Q: The target is the acyl carrier protein of Parvimonas micra: MLEKVREILVESLNIEGSEVVPTARLNEDLGIDSLSSIELALEIESEFDIKIEDEELMKLQTVQDVIDIINSKTK

The starting antibody Fv, numbered sequentially along its heavy (H:) and light (L:) chains, is: VH: EVQLQQSGGELAKPGASVKMSCKSSGYTSSKIKMHWAKQAAGAGLEWIGYIIPGYGLAAYNAAFKGKATLAADKSSSTAYMAAAALTSEDSAVYYCARGLGRPMDYWGQGTTLTVSS VL: DVLMTQAPLTLPVSLGDQASISCRSSQALLGKRGSKYLEWYLQKPGQSPALLIYKASNLFSGVPDRFSGSGSGTDFTLKISRVEAEDLGVYYCFQSLHRPYTFGGGTKLEIK

In silico complex, binder last:
Amino acid sequence: MLEKVREILVESLNIEGSEVVPTARLNEDLGIDSLSSIELALEIESEFDIKIEDEELMKLQTVQDVIDIINSKTK
Amino acid sequence: EVQLQQSGGELAKPGASVKMSCKSSGYTSSKIKMHWAKQAAGAGLEWIGYIIPGYGLAAYNAAFKGKATLAADKSSSTAYMAAAALTSEDSAVYYCARGLGRPMDYWGQGTTLTVSS
Amino acid sequence: DVLMTQAPLTLPVSLGDQASISCRSSQALLGKRGSKYLEWYLQKPGQSPALLIYKASNLFSGVPDRFSGSGSGTDFTLKISRVEAEDLGVYYCFQSLHRPYTFGGGTKLEIK
Repeated sequence: MLEKVREILVESLNIEGSEVVPTARLNEDLGIDSLSSIELALEIESEFDIKIEDEELMKLQTVQDVIDIINSKTK
Repeated sequence: EVQLQQSGGELAKPGASVKMSCKSSGYTSSKIKMHWAKQAAGAGLEWIGYIIPGYGLAAYNAAFKGKATLAADKSSSTAYMAAAALTSEDSAVYYCARGLGRPMDYWGQGTTLTVSS
Repeated sequence: DVLMTQAPLTLPVSLGDQASISCRSSQALLGKRGSKYLEWYLQKPGQSPALLIYKASNLFSGVPDRFSGSGSGTDFTLKISRVEAEDLGVYYCFQSLHRPYTFGGGTKLEIK
């Protein structure tokens, strides 16, 4: 799962792949701002055929949080 | 059926501002990107940027930062592009286009802006 | 910015001819997940651009199968197996991987 999330971040947001580790903070460590957060969420919804509610999106702070929400919605 | 209906043509004086609209129908627009593009006479197409209407968040081509401002009114399914400090170089047809993810699958009919010299 | 270079600038044809239009990008358009972020649009005279092909080779809904797209890396081609009158206009390639997104300069398909 981590590798799939890394590929999305690298491709969609031009994040350096080596910086994408589970503990990396989306904003503070990876520089993902509000627009990029929405774009990430939309890309994940499309890639995994899931729906992320706005309240859930606001709670995502690390790469691990992204992995956890994908896993919780994909069995 | 997806439809994008743009506002009518505009004639403006140098230094003025203009605001044009793009009303969408036939789909739920809140999470779907609305792109804008410029086509000057005798020139090709330039990508201006997009807005995600439900969030009011926009991305811009740096060449249009400070010139163009994108906005949306979710309740009316209408996206807007404003252009400020107009010059004759801003005379063009402006298109809105719906994002199919990244490609632009349906386009409005265009709004012609003429800035008098 | 990614420079998109189309050739030829003008392509004169007779109806029924095969036509081929090239598009080259200054950077690769292959995403990490394997998609090729190259689109083709047709702008018929007096009309808005219309999507023909997305992700280099996928025909958009309603586009006739006489159109095909191919290519990889930085080198892409649009082909029309038999040109019809409704195919005349200006063809634009467009890259949607690298911001700012950019169009090619256009190829005008016209009657000899």

Every structure and binding effect here is computed rather than measured.

Would the binder be predicted to bind better or worse with proline in place of L:Gly31, a CDR-L1 residue that grazes target Glu11?

A: Worse, and no reliable pose emerges. Proline may restrict a loop that needs glycine's flexibility. The starting design remains the current lead.

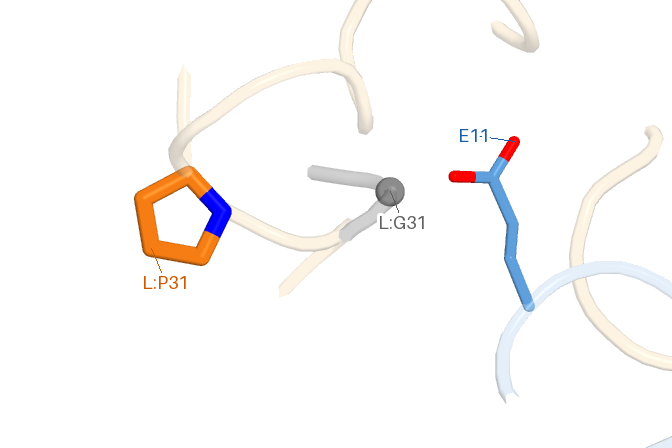
Proline in place of L:Gly31 near Glu11, with the old side chain gray, the new one orange and target residues blue. In every panel, a dashed line is a polar contact in that particular model; the text follows the consensus of the predictions, so the two can differ.

Q: L:Leu97 in CDR-L3 also brushes target Glu11. Sort alanine in its place by prediction: stronger binder, weaker binder or no change.

A: Much weaker binder, with no dependable placement. So faint a contact hardly explains that; perhaps leucine supports the neighboring loops.

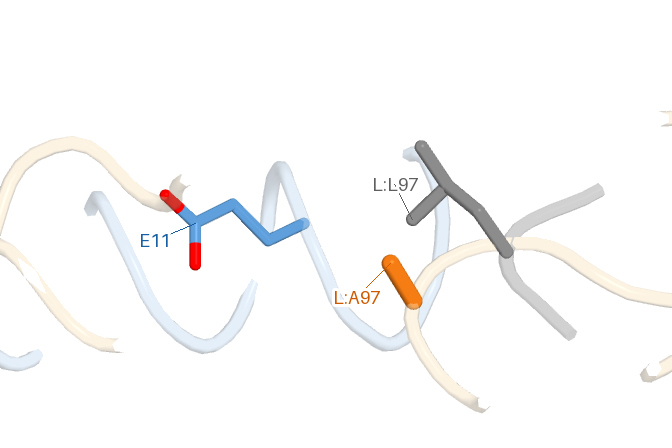
Alanine in place of L:Leu97, near target Glu11.

Q: The next mutant has arginine in place of H:Lys33 (CDR-H1), histidine in place of L:Gly31 and asparagine in place of L:Ser35 (CDR-L1). The lysine skims target Glu39, the glycine skims Glu11, and the serine has no lasting contact. How is it predicted to fare?

A: Far worse, without a trustworthy pose. Replacing the glycine may again strain its loop, but no edit can be singled out.

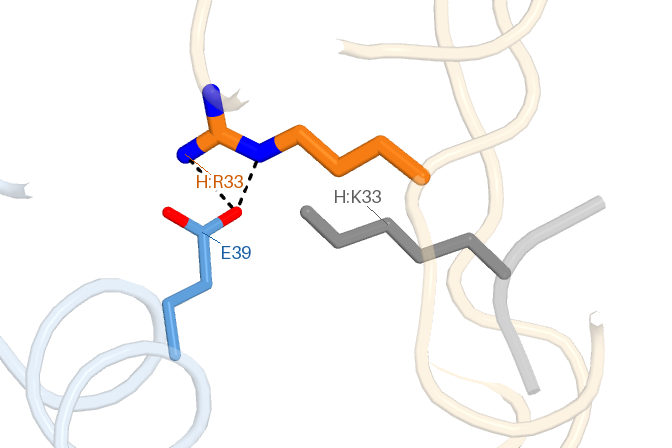
Arginine in place of H:Lys33, near target Glu39.

Q: Any predicted benefit from phenylalanine in place of H:Tyr55 (CDR-H2), lysine in place of H:Arg102 (CDR-H3) and proline in place of L:Lys32 (CDR-L1)? The tyrosine lies against target Ile38 and hydrogen-bonds to Asp54, and the arginine grazes Glu11 and Ser12. L:Lys32 meets Glu7, Val10 and Glu11, with a backbone hydrogen bond to the last.

A: None. The set is a large liability and yields no convincing pose. Proline could distort CDR-L1, though the three effects are entangled.

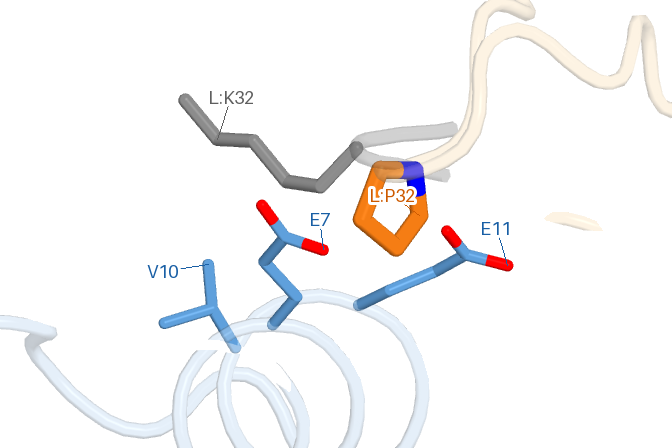
Proline in place of L:Lys32, near target Glu7, Val10 and Glu11.

Q: L:His98 in CDR-L3 has no steady hold on the target. Explain what arginine in its place does to predicted binding.

A: It enhances binding, and this mutant becomes the current lead. Arginine hydrogen-bonds to the backbone of target Glu11 and rests against Asn14. Its length probably supplies the missing reach, and its charge suits an acidic surface.

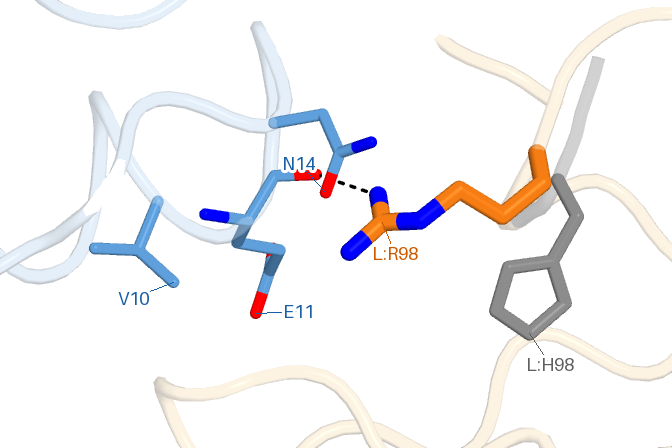
Arginine in place of L:His98, near target Val10, Glu11 and Asn14.

Q: Take aspartate in place of H:Tyr50 (CDR-H2), glycine in place of L:Arg33 (CDR-L1) and valine in place of L:Leu97. The tyrosine hydrogen-bonds to target Glu39, the arginine forms salt bridges with Glu11, Glu43 and Glu47, and the leucine brushes Glu11. Is this mutant predicted to bind more strongly?

A: No, it appears to bind far more weakly, with no reliable pose. Removing a positive charge from that glutamate cluster and adding a negative one near Glu39 could both contribute.

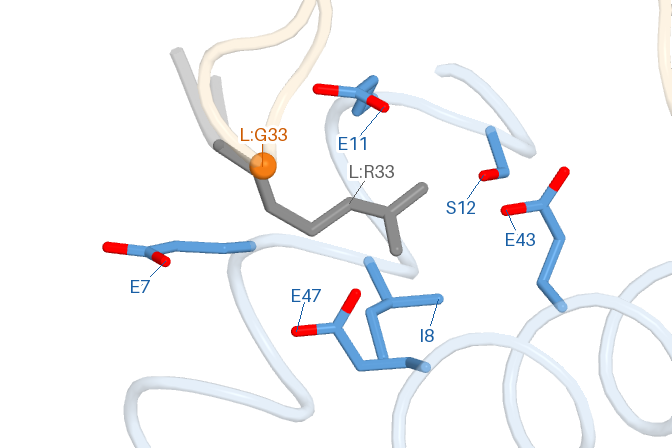
Glycine in place of L:Arg33, near target Glu11, Glu43 and Glu47.

Q: Would predicted binding be better or worse with tyrosine in place of H:Arg102, which only skims target Glu11 and Ser12?

A: Much worse, and the placement is uncertain. Those light contacts explain little. The charge may help at a distance, or the ring may fit poorly.

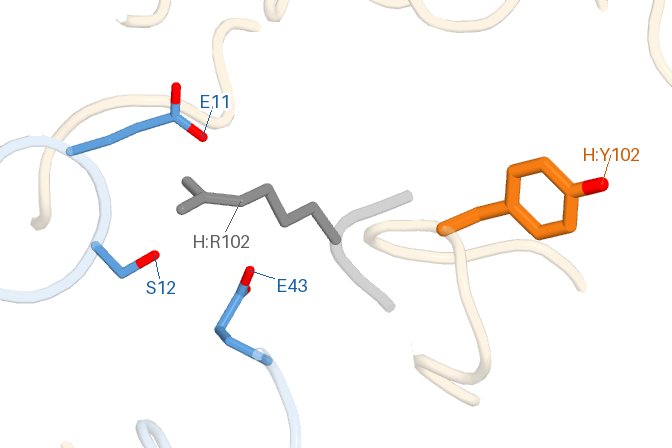
Tyrosine in place of H:Arg102, near target Glu11, Ser12 and Glu43.

Q: Now consider phenylalanine in place of H:Tyr55, histidine in place of H:Gly101 (CDR-H3) and serine in place of L:Gly34 (CDR-L1). The tyrosine touches target Ile38 and hydrogen-bonds to Asp54, H:Gly101 has no lasting contact, and L:Gly34 grazes Glu11. Is the prediction stronger, weaker or no change?

A: Stronger, so all three edits enter the current lead. H:His101 settles against target Leu42, Glu45 and Ser46 and hydrogen-bonds to Glu45. H:Phe55 still touches Ile38 and Asp54, while H:Ser30 now supplies a hydrogen bond to Asp54. L:Ser34 makes no steady contact, and L:Tyr37 lets go of Glu11. Histidine's added contact with the helix is a plausible cause, but it is not isolated.

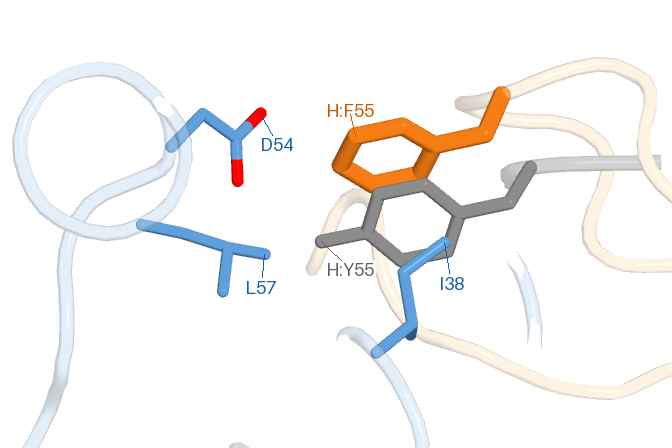
Phenylalanine in place of H:Tyr55, near target Ile38, Asp54 and Leu57.

Q: How is a mutant predicted to fare with arginine in place of H:Ser30 (CDR-H1), tyrosine in place of H:Leu57 (CDR-H2) and lysine in place of L:Arg98? The serine bonds to target Asp54, the leucine lies against Ser34 and Leu35, and the arginine holds Glu11's backbone and touches Asn14.

A: Far worse. H:Arg30 forms a salt bridge with Asp54, but H:Lys31 loses its own. H:Tyr57 extends to Ile38, while L:Lys98 loses contact. The lost backbone bond or the bulkier ring may outweigh the new contacts.

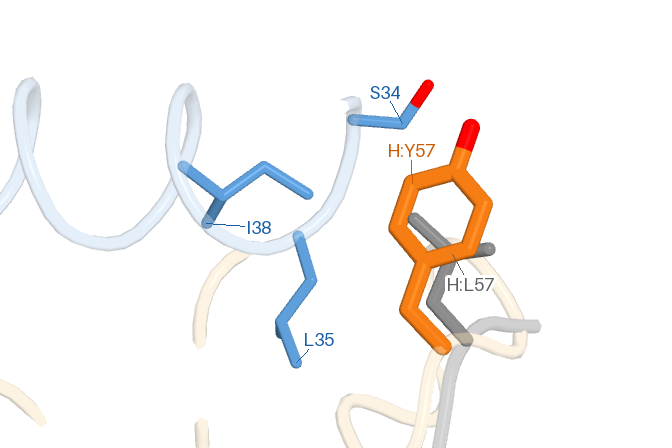
Tyrosine in place of H:Leu57, near target Ser34, Leu35 and Ile38.

Q: L:Arg99 in CDR-L3 forms a salt bridge with target Glu39. Any predicted benefit from lysine in its place?

A: No benefit, no harm. Lysine keeps the salt bridge, suggesting that either positive side chain serves. The current lead retains arginine.

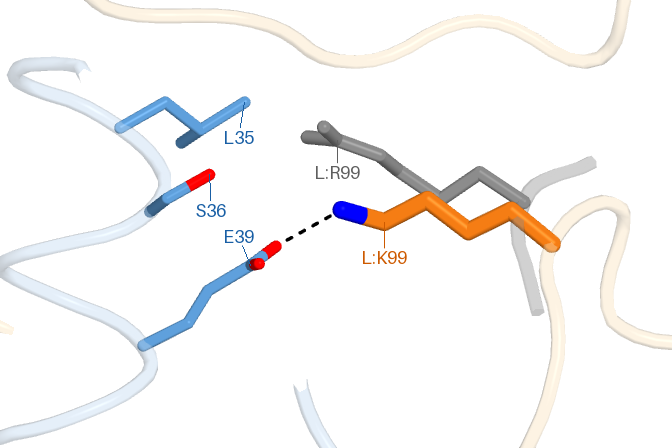
Lysine in place of L:Arg99, near target Leu35, Ser36 and Glu39.

Q: H:Tyr50 now rests on target Leu35 as well as hydrogen-bonding to Glu39. What does glycine in its place do to predicted binding?

A: It severely impairs binding, leaving no credible pose. Glycine offers neither a ring for the leucine nor a hydroxyl for the glutamate, and may leave a cavity.

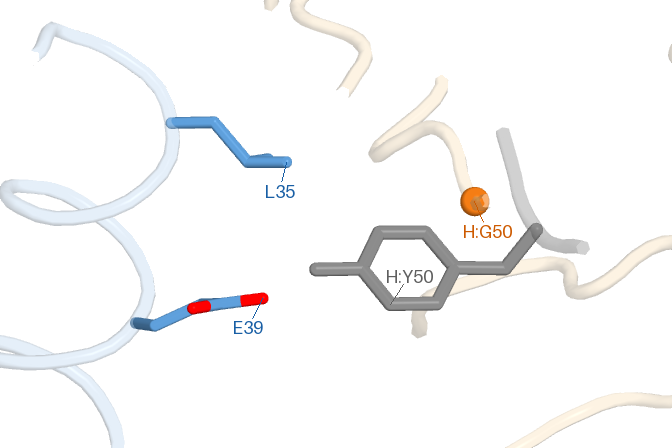
Glycine in place of H:Tyr50, near target Leu35 and Glu39.

Q: Is stronger binding predicted with lysine in place of H:Arg102, serine in place of L:Gly31 and asparagine in place of L:Lys36 (CDR-L1)? The first two now lack steady contacts, and L:Lys36 forms a salt bridge with target Glu47.

A: No, it appears weaker. H:Lys102 stays out of contact, L:Ser31 just brushes Glu11, and L:Asn36 gives up the salt bridge. L:Tyr37 also loses a hydrogen bond to Ser12. A looser CDR-L1 grip could account for this, though no edit is isolated.

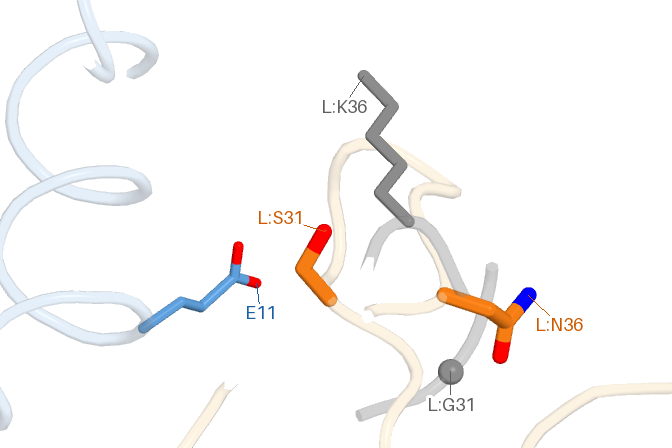
Serine in place of L:Gly31 and asparagine in place of L:Lys36, with target Glu11.

Q: Is the prediction better or worse with methionine in place of H:Ile52 (CDR-H2), tyrosine in place of L:Lys55 (CDR-L2) and threonine in place of L:Leu97? The isoleucine contacts target Leu35 and Ile38, the lysine hydrogen-bonds to Ser46, and the leucine skims Glu11 and Ser12.

A: Much worse. Methionine keeps both hydrophobic contacts, but tyrosine merely grazes Ser46 and threonine has no steady contact. L:Arg98 also loses its bond to Glu11's backbone, possibly because changing its neighbor shifts the loop.

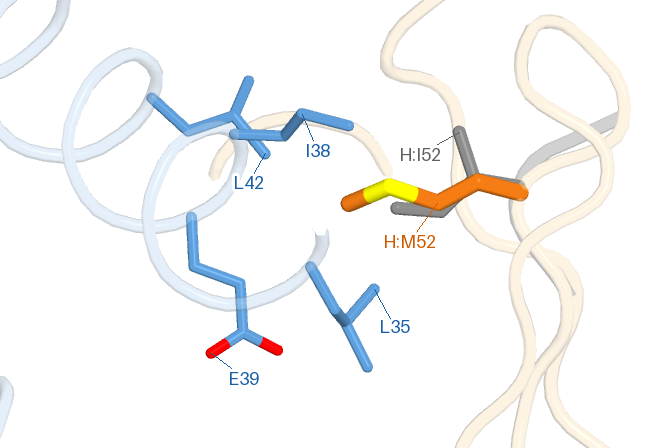
Methionine in place of H:Ile52, near target Leu35, Ile38, Glu39 and Leu42.

Q: L:Lys32 has no lasting target contact in the current lead. Where does the prediction put proline in its place, alone: stronger, weaker or no change?

A: Much weaker. Proline touches target Ile8 and Glu11, and H:Arg102 gains a salt bridge with Glu43. However, H:Leu100 leaves Leu42 and H:His101 loses its bond to Glu45. A stiffened CDR-L1 may shift the whole binder at the heavy chain's expense.

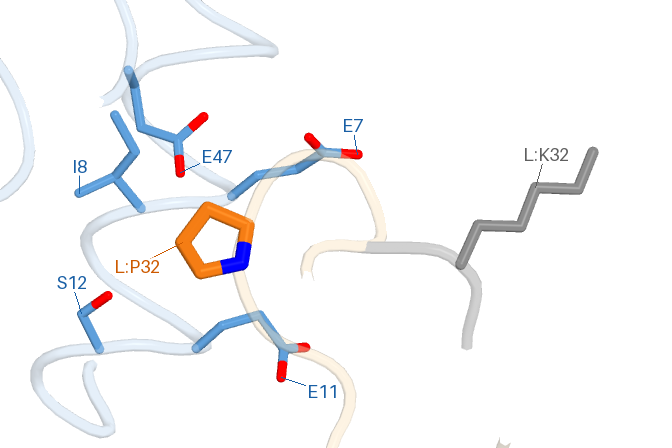
Proline in place of L:Lys32, near target Ile8 and Glu11.

Q: Next come arginine in place of H:Tyr50, phenylalanine in place of H:Leu100 (CDR-H3) and aspartate in place of L:Leu30 (CDR-L1). The old residues meet target Leu35 and Glu39, Leu42, and faintly Glu11, respectively. How does this fare in the predictions?

A: Far worse. Arginine forms a salt bridge with Glu39 but abandons Leu35, phenylalanine stays on Leu42, and aspartate makes no steady contact. Lost hydrophobic contact and an extra negative charge near an acidic target are both plausible costs.

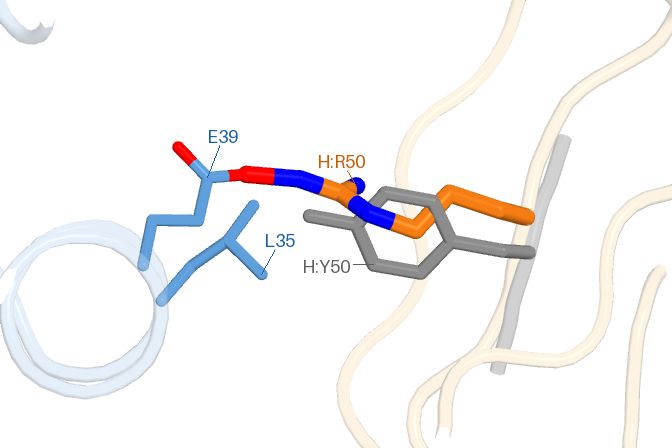
Arginine in place of H:Tyr50, near target Leu35 and Glu39.

Q: Any predicted benefit from glutamate in place of both H:Lys33 and H:Leu57, with phenylalanine in place of H:Leu100? The lysine now pairs with target Glu39, H:Leu57 touches Ser34 and Leu35, and H:Leu100 touches Leu42.

A: None. They are a large liability, with no dependable pose. One glutamate would probably repel Glu39, and the other would put charge against Leu35, though their shares are unknown.

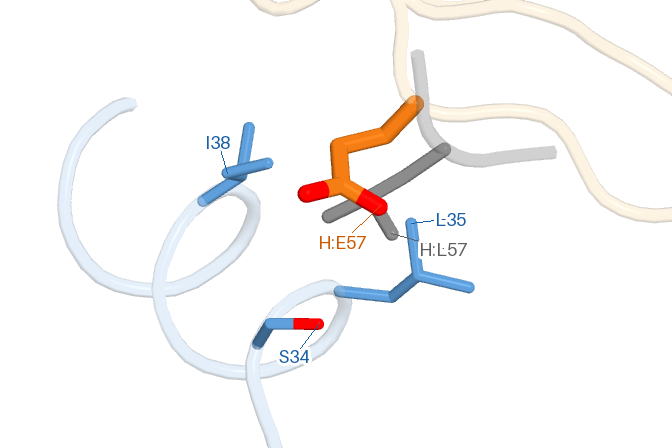
Glutamate in place of H:Leu57, near target Ser34, Leu35 and Ile38.

Q: Explain the predicted effect of glutamate in place of H:Ser30, aspartate in place of H:Leu100 and tyrosine in place of L:Arg98. The old residues engage target Asp54, Leu42, and Glu11 with Asn14, respectively.

A: They greatly impair binding. H:Glu30 sits close to the like-charged Asp54, while H:Asp100 and L:Tyr98 lose their contacts. Repulsion, an uncovered Leu42 and the missing backbone bond may all contribute.

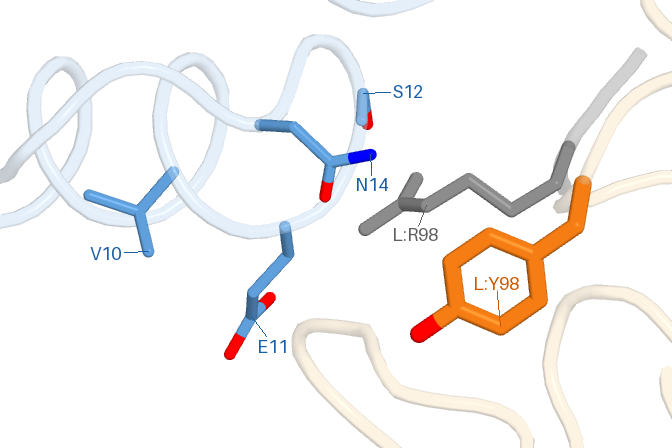
Tyrosine in place of L:Arg98, near target Glu11 and Asn14.

Q: Is stronger binding predicted with just tyrosine in place of H:Leu57, which lies against target Ser34 and Leu35?

A: No, it appears far weaker, with no reliable pose. The ring may be too bulky here, which could also help explain the earlier triple mutant containing it.

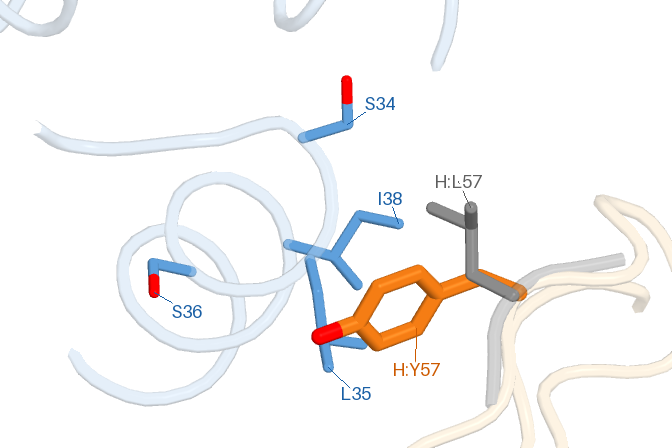
Tyrosine in place of H:Leu57, near target Ser34, Leu35, Ser36 and Ile38.

Q: Which design is best overall?

A: The current lead, carrying H:Phe55, H:His101, L:Ser34 and L:Arg98. It is predicted to bind far better than the start, with moderate confidence in its interface: VH: EVQLQQSGGELAKPGASVKMSCKSSGYTSSKIKMHWAKQAAGAGLEWIGYIIPGFGLAAYNAAFKGKATLAADKSSSTAYMAAAALTSEDSAVYYCARGLHRPMDYWGQGTTLTVSS VL: DVLMTQAPLTLPVSLGDQASISCRSSQALLGKRSSKYLEWYLQKPGQSPALLIYKASNLFSGVPDRFSGSGSGTDFTLKISRVEAEDLGVYYCFQSLRRPYTFGGGTKLEIK

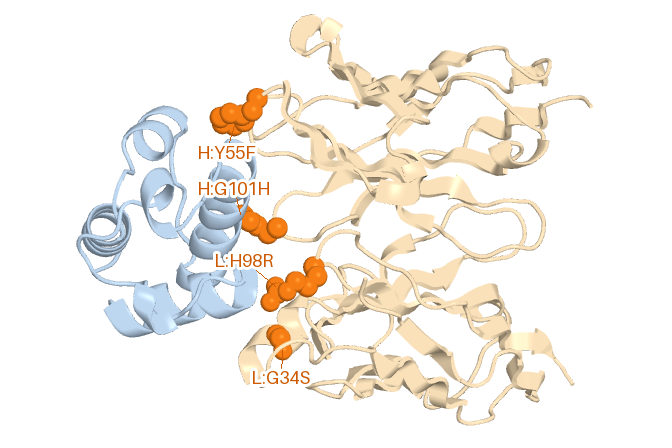
The final complex, with the target pale blue, the binder pale orange and side chains that differ from the start as orange spheres.

Q: What does this target want from a binder?

A: The predictions favor hydrophobic contact along one helix, surrounded by positive charges and hydrogen-bond donors. H:Tyr50, H:Ile52, H:Phe55, H:Leu57 and H:Leu100 cover target Leu35, Ile38 and Leu42. H:Tyr50 also bonds to Glu39, and H:His101 to Glu45.

Among the charged residues, H:Lys31 pairs with target Glu45 and Asp54, and H:Lys33 and L:Arg99 with Glu39; lysine serves about equally at L:99. L:Arg33 engages Glu11, Glu43 and Glu47, with L:Lys36 joining at Glu47. Arginine at L:98, reaching Glu11's backbone, is the only gain traced to a single edit.

The predictions disfavor proline at L:31 or L:32, glycine at H:50, alanine at L:97, and tyrosine at H:57 or H:102. Added acidic side chains also look unfavorable, though they appear only alongside other edits.